# Tuning a nanobody against a Ryr domain protein

The target is a ryanodine receptor Ryr domain-containing protein.

Target sequence: MSTNYSPIQWPVAETLLERQAIFIYEGARLQAAAVNAPIIPEPWDKRDEAFKTQFLGITQKMMGPDRFTDPEAAHDSWWRAYEALGWSYGPVRDTEAKTHPDMVPFADLGWEERMKDAVWIALCEIARQWIVEENPYE

Starting nanobody: QVQLVESGGGLVQAGGSLRLSCAASGFTSNIVTMAWFRRAPGKEREFVAAILWLSGRTFYTDSVKGRFTISRDHAKNTVSLQMNSLRPEDTAVYYCATNDYLINEYYWGQGTRVTVSA

The predicted pose of the binder on its target:
């Protein structure tokens, strides 16, 4: 098998939450590379602070009791939240028109989109259960 | 769902200080991040500072580190931005923003104007 993803260089994580977030993010990046996704996100160290803080905030919620454990439930919640903001289905994501192609029932998503949600939840669960020490080498 | 009300903007001379405040109301149980962004004339909105709502961990853009301090008050659902050693290049409309657990978009306040004169 030949892939084009860059080798992972694990950034130094200052906190447990950062260790968990970097694991989840880089795991999802590796999954995208493995399936030859049309867009491979930039490495964690190249993402800006607005993105990192958003991802850390969401990760913190997924490490707690209000986490999603079912990809269909996560998708449905996302869909209803966007509907409440005035978004609707459209074949192309358009922030000005407030349209998104994934605003359909979970069963009507393509398998790639369903797998992204499932993989994200799985990575969060692995991080929650197994990445539990701030610095395991001290 | 969430309403953000900003205050504290104004005119100040270089070297001075201002404290911005933002109160969140409405459905706030899904808030995971509170942040400040700013928009200078003719430029795109840029990140200034953020605080993770549950842990209190803070983040700053490089140009404001050591001068600006973001803080939160859980009891009042309020985030503040203490801005010290202000410079003319800090002149901008400052926006409070929040990230919701379910929404991939920031919710925005109306903004408060900060003008720093030379």
């Amino acid at each position: 098998m030949s892939t084009n993803y860059s080798p992972i260089q694990w950034p130094v994580a200052e906190t447990l939450l950062e260790r968990q977030a970097i694991f989840i993010y880089e795991g999802a990046r590796l999954q995208a590379a493995a399936v030859n996704a049309p867009i491979i996100p930039e490495p964690w160290d190249k993402r800006d602070e607005a993105f990192k803080t958003q991802f850390l905030g969401i990760t913190q919620k997924m490490m707690g009791p209000d986490r999603f454990t079912d990809p269909e439930a996560a998708h449905d919640s996302w869909w209803r939240a966007y509907e409440a903001l005035g978004w609707s289905y459209g074949p192309v994501r358009d922030t000005e028109a407030k349209t998104h192609p994934d605003m359909v029932p979970f069963a009507d998503l393509g398998w790639e989109e369903r797998m992204k949600d499932a993989v994200w939840i799985a990575l969060c669960e692995i991080a929650r259960q197994w990445i539990v020490e701030e610095n395991p080498y001290e | 769902q969430v309403q953000l009300v900003e205050s504290g903007g104004g005119l100040v001379q270089a070297g001075g200080s201002l404290r911005l405040s933002c109160a969140a109301s409405g459905f706030t149980s899904n808030i995971v991040t509170m942040a400040w962004f700013r928009r200078a004339p003719g430029k795109e909105r840029e990140f200034v500072a953020a605080i993770l709502w549950l842990s209190g961990r803070t983040f700053y853009t490089d140009s404001v580190k050591g001068r600006f301090t973001i803080s939160r008050d859980h009891a009042k659902n309020t985030v503040s931005l203490q801005m010290n050693s202000l410079r003319p290049e800090d002149t901008a409309v400052y926006y409070c923003a929040t990230n919701d657990y379910l929404i991939n978009e920031y919710y925005w306040g109306q903004g408060t104007r900060v003008t720093v004169s030379a």

Every structure and outcome here is computed, and none is measured.

## Trial 1: N30V and L54F

Problem: How does the starting nanobody, our first reference, respond to N30V in CDR1 and L54F in CDR2?

Solution: The pair is predicted to destabilize the complex severely. In the reference, binder Asn30 grazes target Lys61 and binder Leu54 rests against target Gln60. A rigid ring may fit poorly beside that glutamine, but the variant has no reliable pose to show which mutation is responsible.

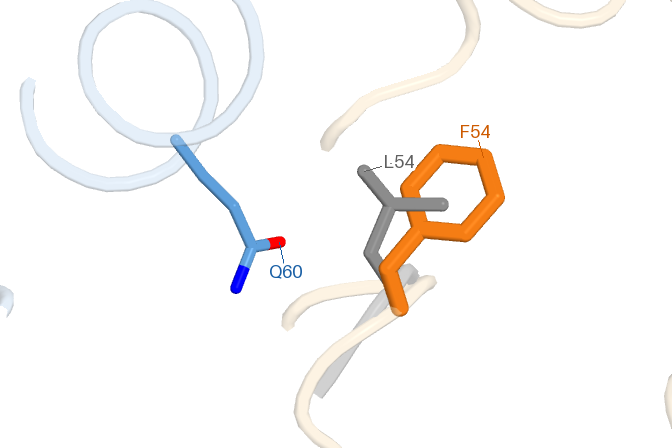
L54F laid onto the reference pose, with the old side chain gray, the new one orange and target Gln60 blue. Dashes in these pictures mark polar contacts in a single prediction; the text counts only contacts that most of the models share.

## Trial 2: L102Y and Y106N

Problem: What happens when CDR3 gains one tyrosine and loses another, through L102Y and Y106N?

Solution: Predicted affinity decreases sharply. Binder Leu102 normally lies against target Phe68, Ser77 and Ala81, while binder Tyr106 hydrogen-bonds to the target backbone at Ala50. Tyrosine may be too large for the leucine's site, though the variant cannot be placed confidently.

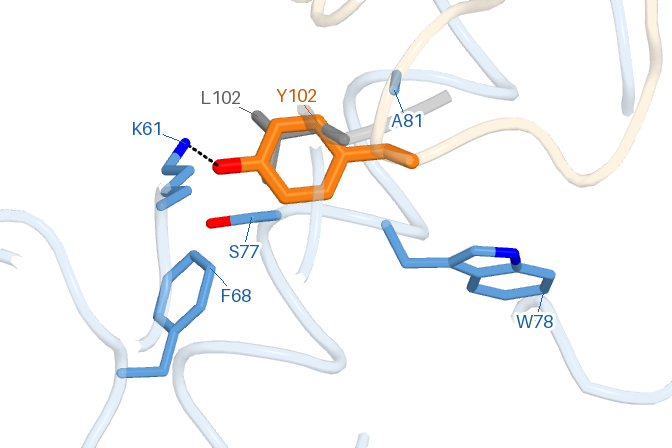
L102Y near target Phe68, Ser77, Trp78 and Ala81.

## Trial 3: N99F and L102I

Problem: How does CDR3 take N99F, which swaps an amide for a ring, and L102I, which moves a branch?

Solution: The variant scores above the reference and replaces it. Binder Phe99 gives up asparagine's hydrogen bond to target Gln54 but lies against both that residue and target Ile58, plausibly burying more nonpolar surface. Binder Ile102 keeps target Phe68 and Ser77 while losing Ala81. The gain comes despite losses elsewhere, including binder Thr33's hydrogen bond to the target backbone.

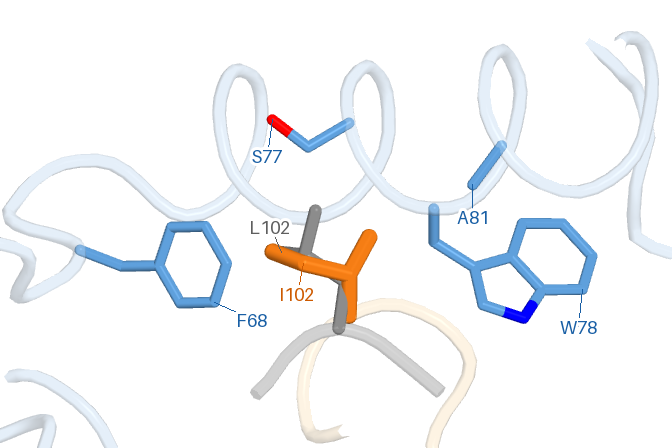
L102I beside target Phe68, Ser77, Trp78 and Ala81.

## Trial 4: I103F and Y106S

Problem: I103F enlarges one CDR3 side chain and Y106S shrinks another. What is the net effect?

Solution: The calculation strongly disfavors the pair and finds no dependable pose. In the reference, binder Ile103 sits against target Tyr82 and Leu85, whereas binder Tyr106 only skims the surface. Crowding at 103 is plausible, but losing the ring at 106 could also matter.

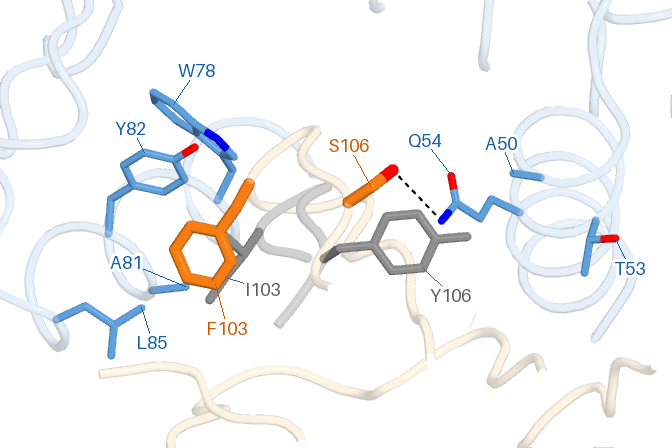
I103F and Y106S with target Ala50, Gln54, Tyr82 and Leu85.

## Trial 5: F59Q and F99H

Problem: What if two phenylalanines turn polar, through F59Q in CDR2 and F99H in CDR3?

Solution: This is predicted to be very harmful. Binder Phe59 covers target Thr53 and Leu56, and binder Phe99 covers target Gln54 and Ile58. Polar replacements probably suit these partly hydrophobic helical patches less well, although the variant's pose is too uncertain to check.

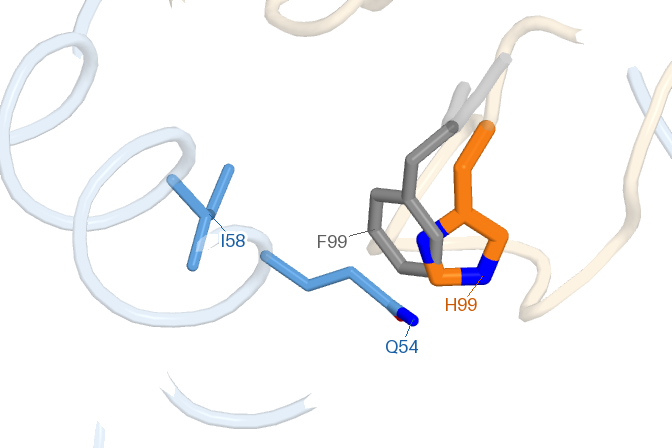
F99H next to target Gln54 and Ile58.

## Trial 6: S29D and E105D

Problem: What do two aspartates, S29D in CDR1 and E105D in CDR3, do?

Solution: They are predicted to stabilize the complex, and both enter the reference. Binder residue 29 keeps its backbone hydrogen bond to target Lys61, and binder residue 105 keeps its salt bridge to target Arg93. These unchanged contacts do not explain the gain, though added negative charge near the lysine or a less flexible bridge might.

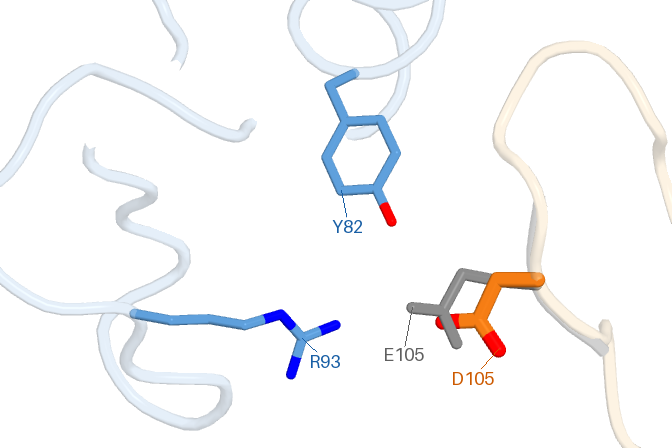
E105D with target Tyr82 and Arg93.

## Trial 7: L54E and R57N

Problem: Does it matter if L54E and R57N make CDR2 more negative?

Solution: Predicted affinity is about the same, so the reference stays. Binder Glu54 only brushes target Gln60, and binder Asn57 loses arginine's salt bridges to target Glu14 and Glu18. Those bridges may be worth little, or the two mutations may offset each other.

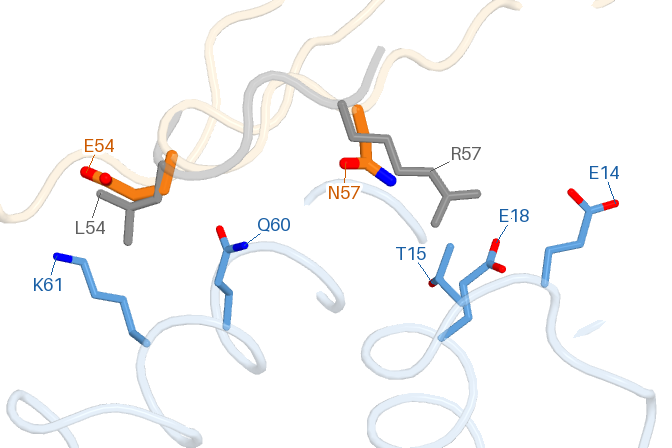
R57N and L54E with target Glu14, Thr15, Glu18, Gln60 and Lys61.

## Trial 8: D29W and V32W

Problem: How does CDR1 fare with two tryptophans, D29W and V32W?

Solution: The variant scores far below the reference, with no trustworthy pose. Binder Val32 fits against target Gly57 and Lys61. Glycine lets a partner come close to the helix, so tryptophan may lack room there. The acid near target Lys61 is also gone.

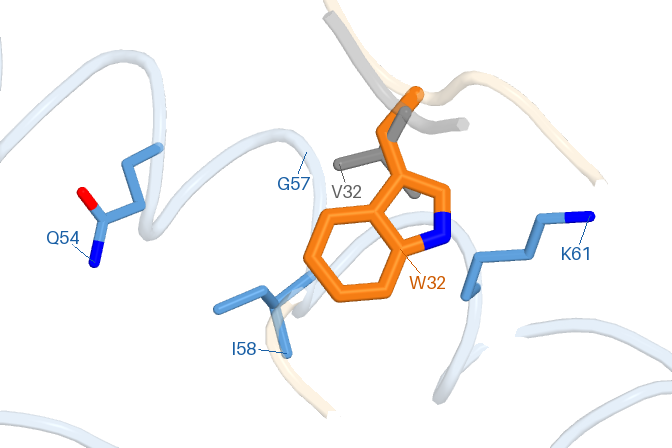
V32W laid onto the reference pose, near target Gln54, Gly57, Ile58 and Lys61.

## Trial 9: L54E and Y101F

Problem: What follows when L54E in CDR2 is paired with Y101F, which removes a CDR3 hydroxyl?

Solution: Predicted affinity increases, and this becomes the reference. Binder Glu54 trades leucine's contact with target Gln60 for a salt bridge to target Lys61. Binder Phe101 loses a hydrogen bond to the target backbone at Asp66, but adds target Ile58 and Met62 to its contacts with Lys61 and Phe68. Charge pairing, hydrophobic packing or both could account for the gain.

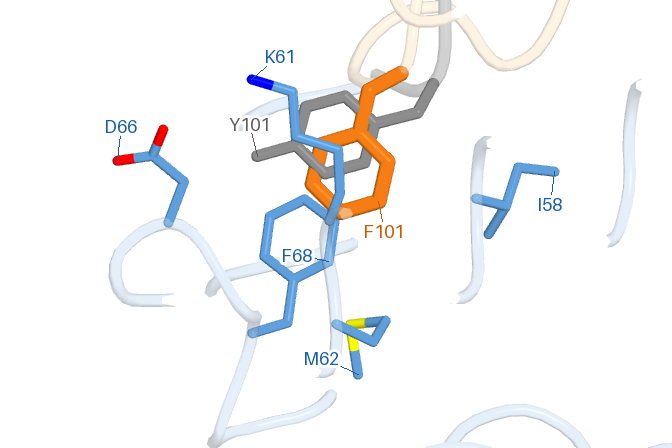
Y101F among target Ile58, Lys61, Met62, Asp66 and Phe68.

## Trial 10: F101Y and I102L

Problem: F101Y and I102L restore two starting CDR3 residues. Which way does the prediction move?

Solution: The pair is disfavored by the calculation. Binder Tyr101 keeps the ring's contacts and adds hydrogen bonds to the target backbone at Asp66 and Phe68. Binder Leu102 gains target Ala81 but loses Phe68. The new bonds may not repay stripping water from the hydroxyl, or leucine may fit less well.

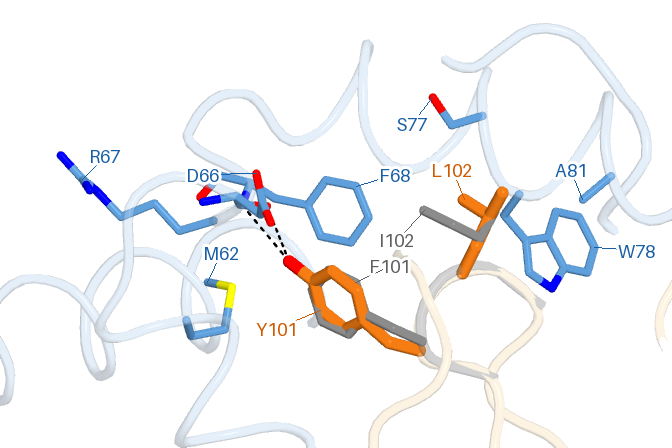
F101Y and I102L with target Met62, Asp66, Phe68, Ser77 and Ala81.

## Trial 11: N30A and F99N

Problem: What comes of N30A in CDR1 together with F99N in CDR3?

Solution: They are predicted to destabilize the complex greatly. Binder Ala30 loses only a glancing contact with target Lys61, while binder Asn99 no longer reaches target Ile58. Backbone hydrogen bonds from binder Asp29 and Ile103 also disappear. The missing ring is a plausible cause, though it is not tested alone.

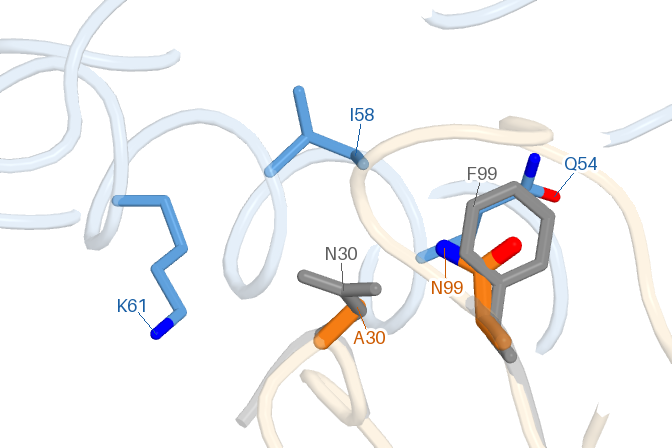
F99N and N30A near target Gln54, Ile58 and Lys61.

## Trial 12: M34I and F99N

Problem: And if F99N is paired with M34I in CDR1?

Solution: This variant also scores far below the reference. Binder residue 34 has no steady target contact in either form, and binder Asn99 again loses target Ile58. Contacts gained elsewhere do not compensate. Two large losses sharing F99N suggest that the ring matters, although M34I could act indirectly.

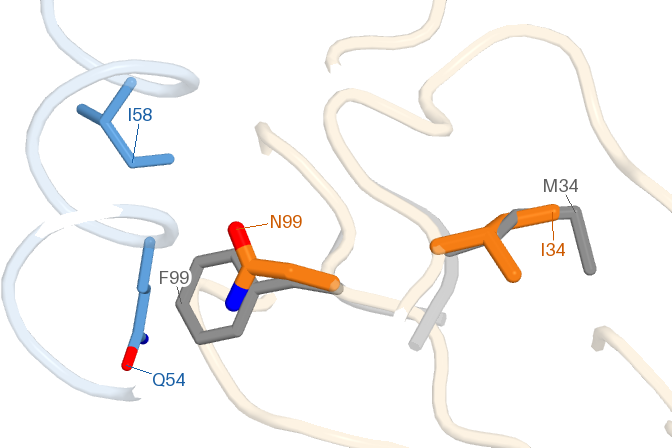
F99N and M34I with target Gln54 and Ile58.

## Trial 13: R57S and Y106W

Problem: How do a smaller CDR2 residue, R57S, and a larger CDR3 ring, Y106W, combine?

Solution: The pair is predicted to be harmless but no better, leaving the reference in place. Binder Ser57 loses arginine's links to target Thr15 and Glu18, while binder Trp106 leans on target Gln54 and hydrogen-bonds to it. Gain and loss may cancel, or both may be small.

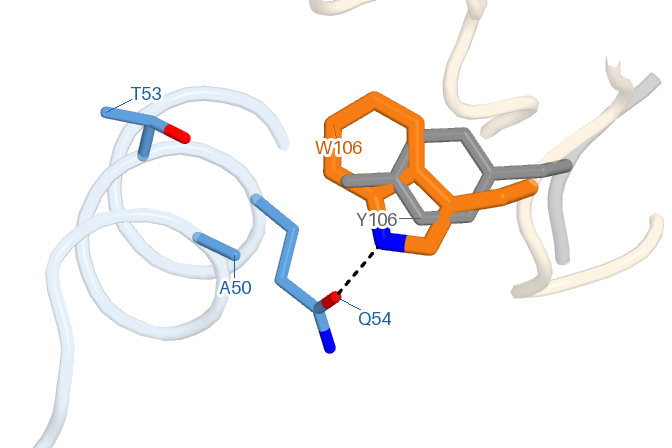
Y106W beside target Ala50, Thr53 and Gln54.

## Trial 14: L52Y and N104F

Problem: What is the effect of adding rings with L52Y in CDR2 and N104F in CDR3?

Solution: Predicted affinity decreases steeply. In the reference, binder Leu52 lightly touches target Leu17 and the helix from Thr53 to Gln60, and binder Asn104 just reaches target Ile58. Light contact need not mean room for a ring, but without a reliable pose, crowding remains a guess.

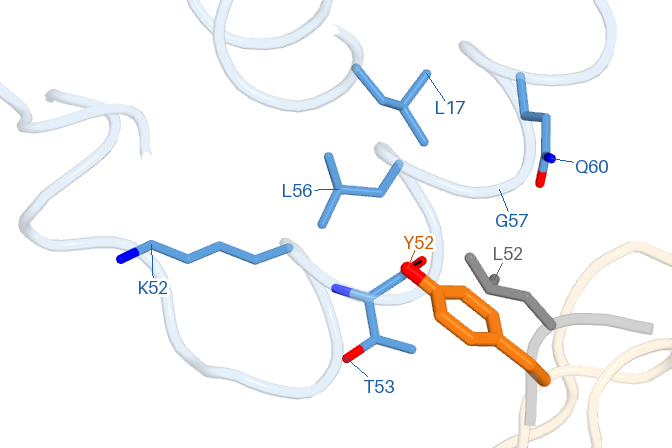
L52Y near target Leu17, Thr53, Leu56, Gly57 and Gln60.

## Trial 15: R57Q and I102M

Problem: Where do R57Q in CDR2 and I102M in CDR3 leave the design?

Solution: It scores far below the reference. Binder Gln57 loses the salt bridge to target Glu18, while binder Met102 keeps target Phe68 and Ser77 and adds Ala81. Earlier pairs tolerate losing the arginine, so methionine's flexibility is a suspect, but the contacts do not settle it.

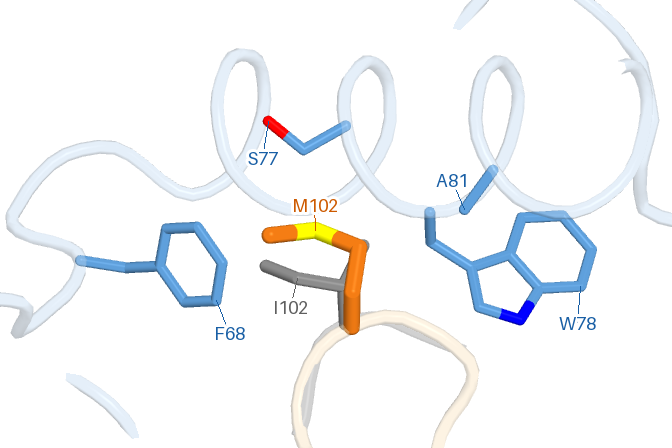
I102M against target Phe68, Ser77, Trp78 and Ala81.

## Trial 16: F99Q and Y107Q

Problem: What happens when glutamine replaces two CDR3 rings, in F99Q and Y107Q?

Solution: The change is predicted to be very harmful, and the reference stands. Binder residue 107 grazes target Leu85 either way. Binder Gln99 hydrogen-bonds to target Gln54 but loses Ile58, again suggesting that an amide cannot replace nonpolar packing here.

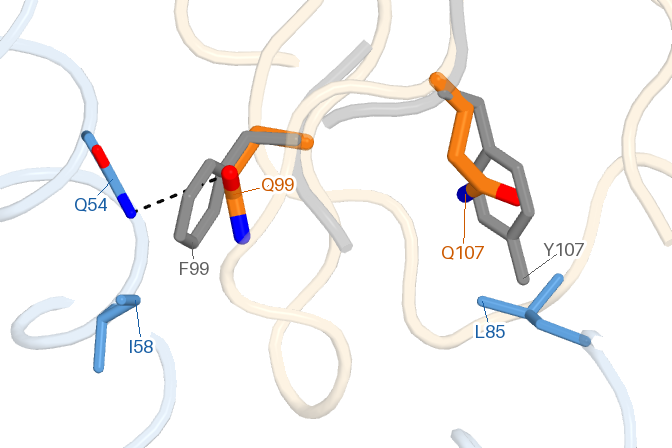
F99Q and Y107Q with target Gln54, Ile58 and Leu85.

## What the predictions favor

The best design comes from trial 9. It carries S29D, L54E, N99F, Y101F, L102I and E105D, scores far above the start and has a confidently predicted interface.

Final nanobody: QVQLVESGGGLVQAGGSLRLSCAASGFTDNIVTMAWFRRAPGKEREFVAAILWESGRTFYTDSVKGRFTISRDHAKNTVSLQMNSLRPEDTAVYYCATFDFIINDYYWGQGTRVTVSA

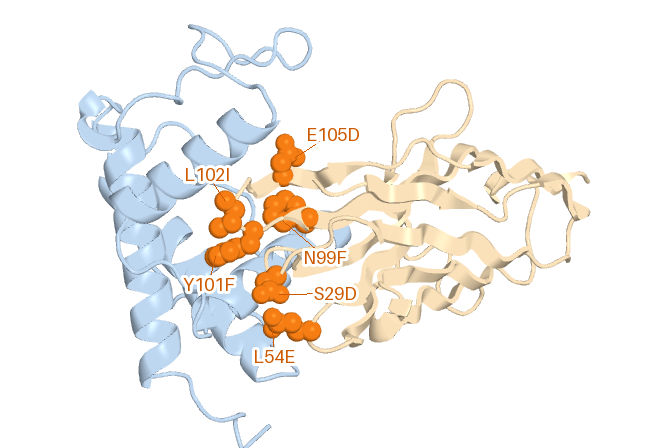
The final complex, with the target pale blue, the binder pale orange and side chains that differ from the start as orange spheres.

Because mutations come in pairs, preferences at single positions are inferences. The predictions chiefly favor a hydrophobic CDR3. Binder Phe99 and Phe101 share target Ile58, with the latter ring also reaching target Met62 and Phe68. Binder Ile102 meets target Phe68 and Ser77, and binder Ile103 meets target Tyr82 and Leu85.

Around this core, they favor a compact Val32 and an aromatic Phe59 on the binder, plus acids at binder positions 29 and 54 near target Lys61 and at 105 opposite target Arg93. Binder Arg57 appears more negotiable.

They disfavor variants with polar side chains at binder positions 59 or 99, a small residue at 106, methionine at 102, or new aromatic bulk at 29, 32, 52, 54 or 102 to 104. On this target, well-fitted nonpolar packing appears to count for more than extra hydrogen bonds.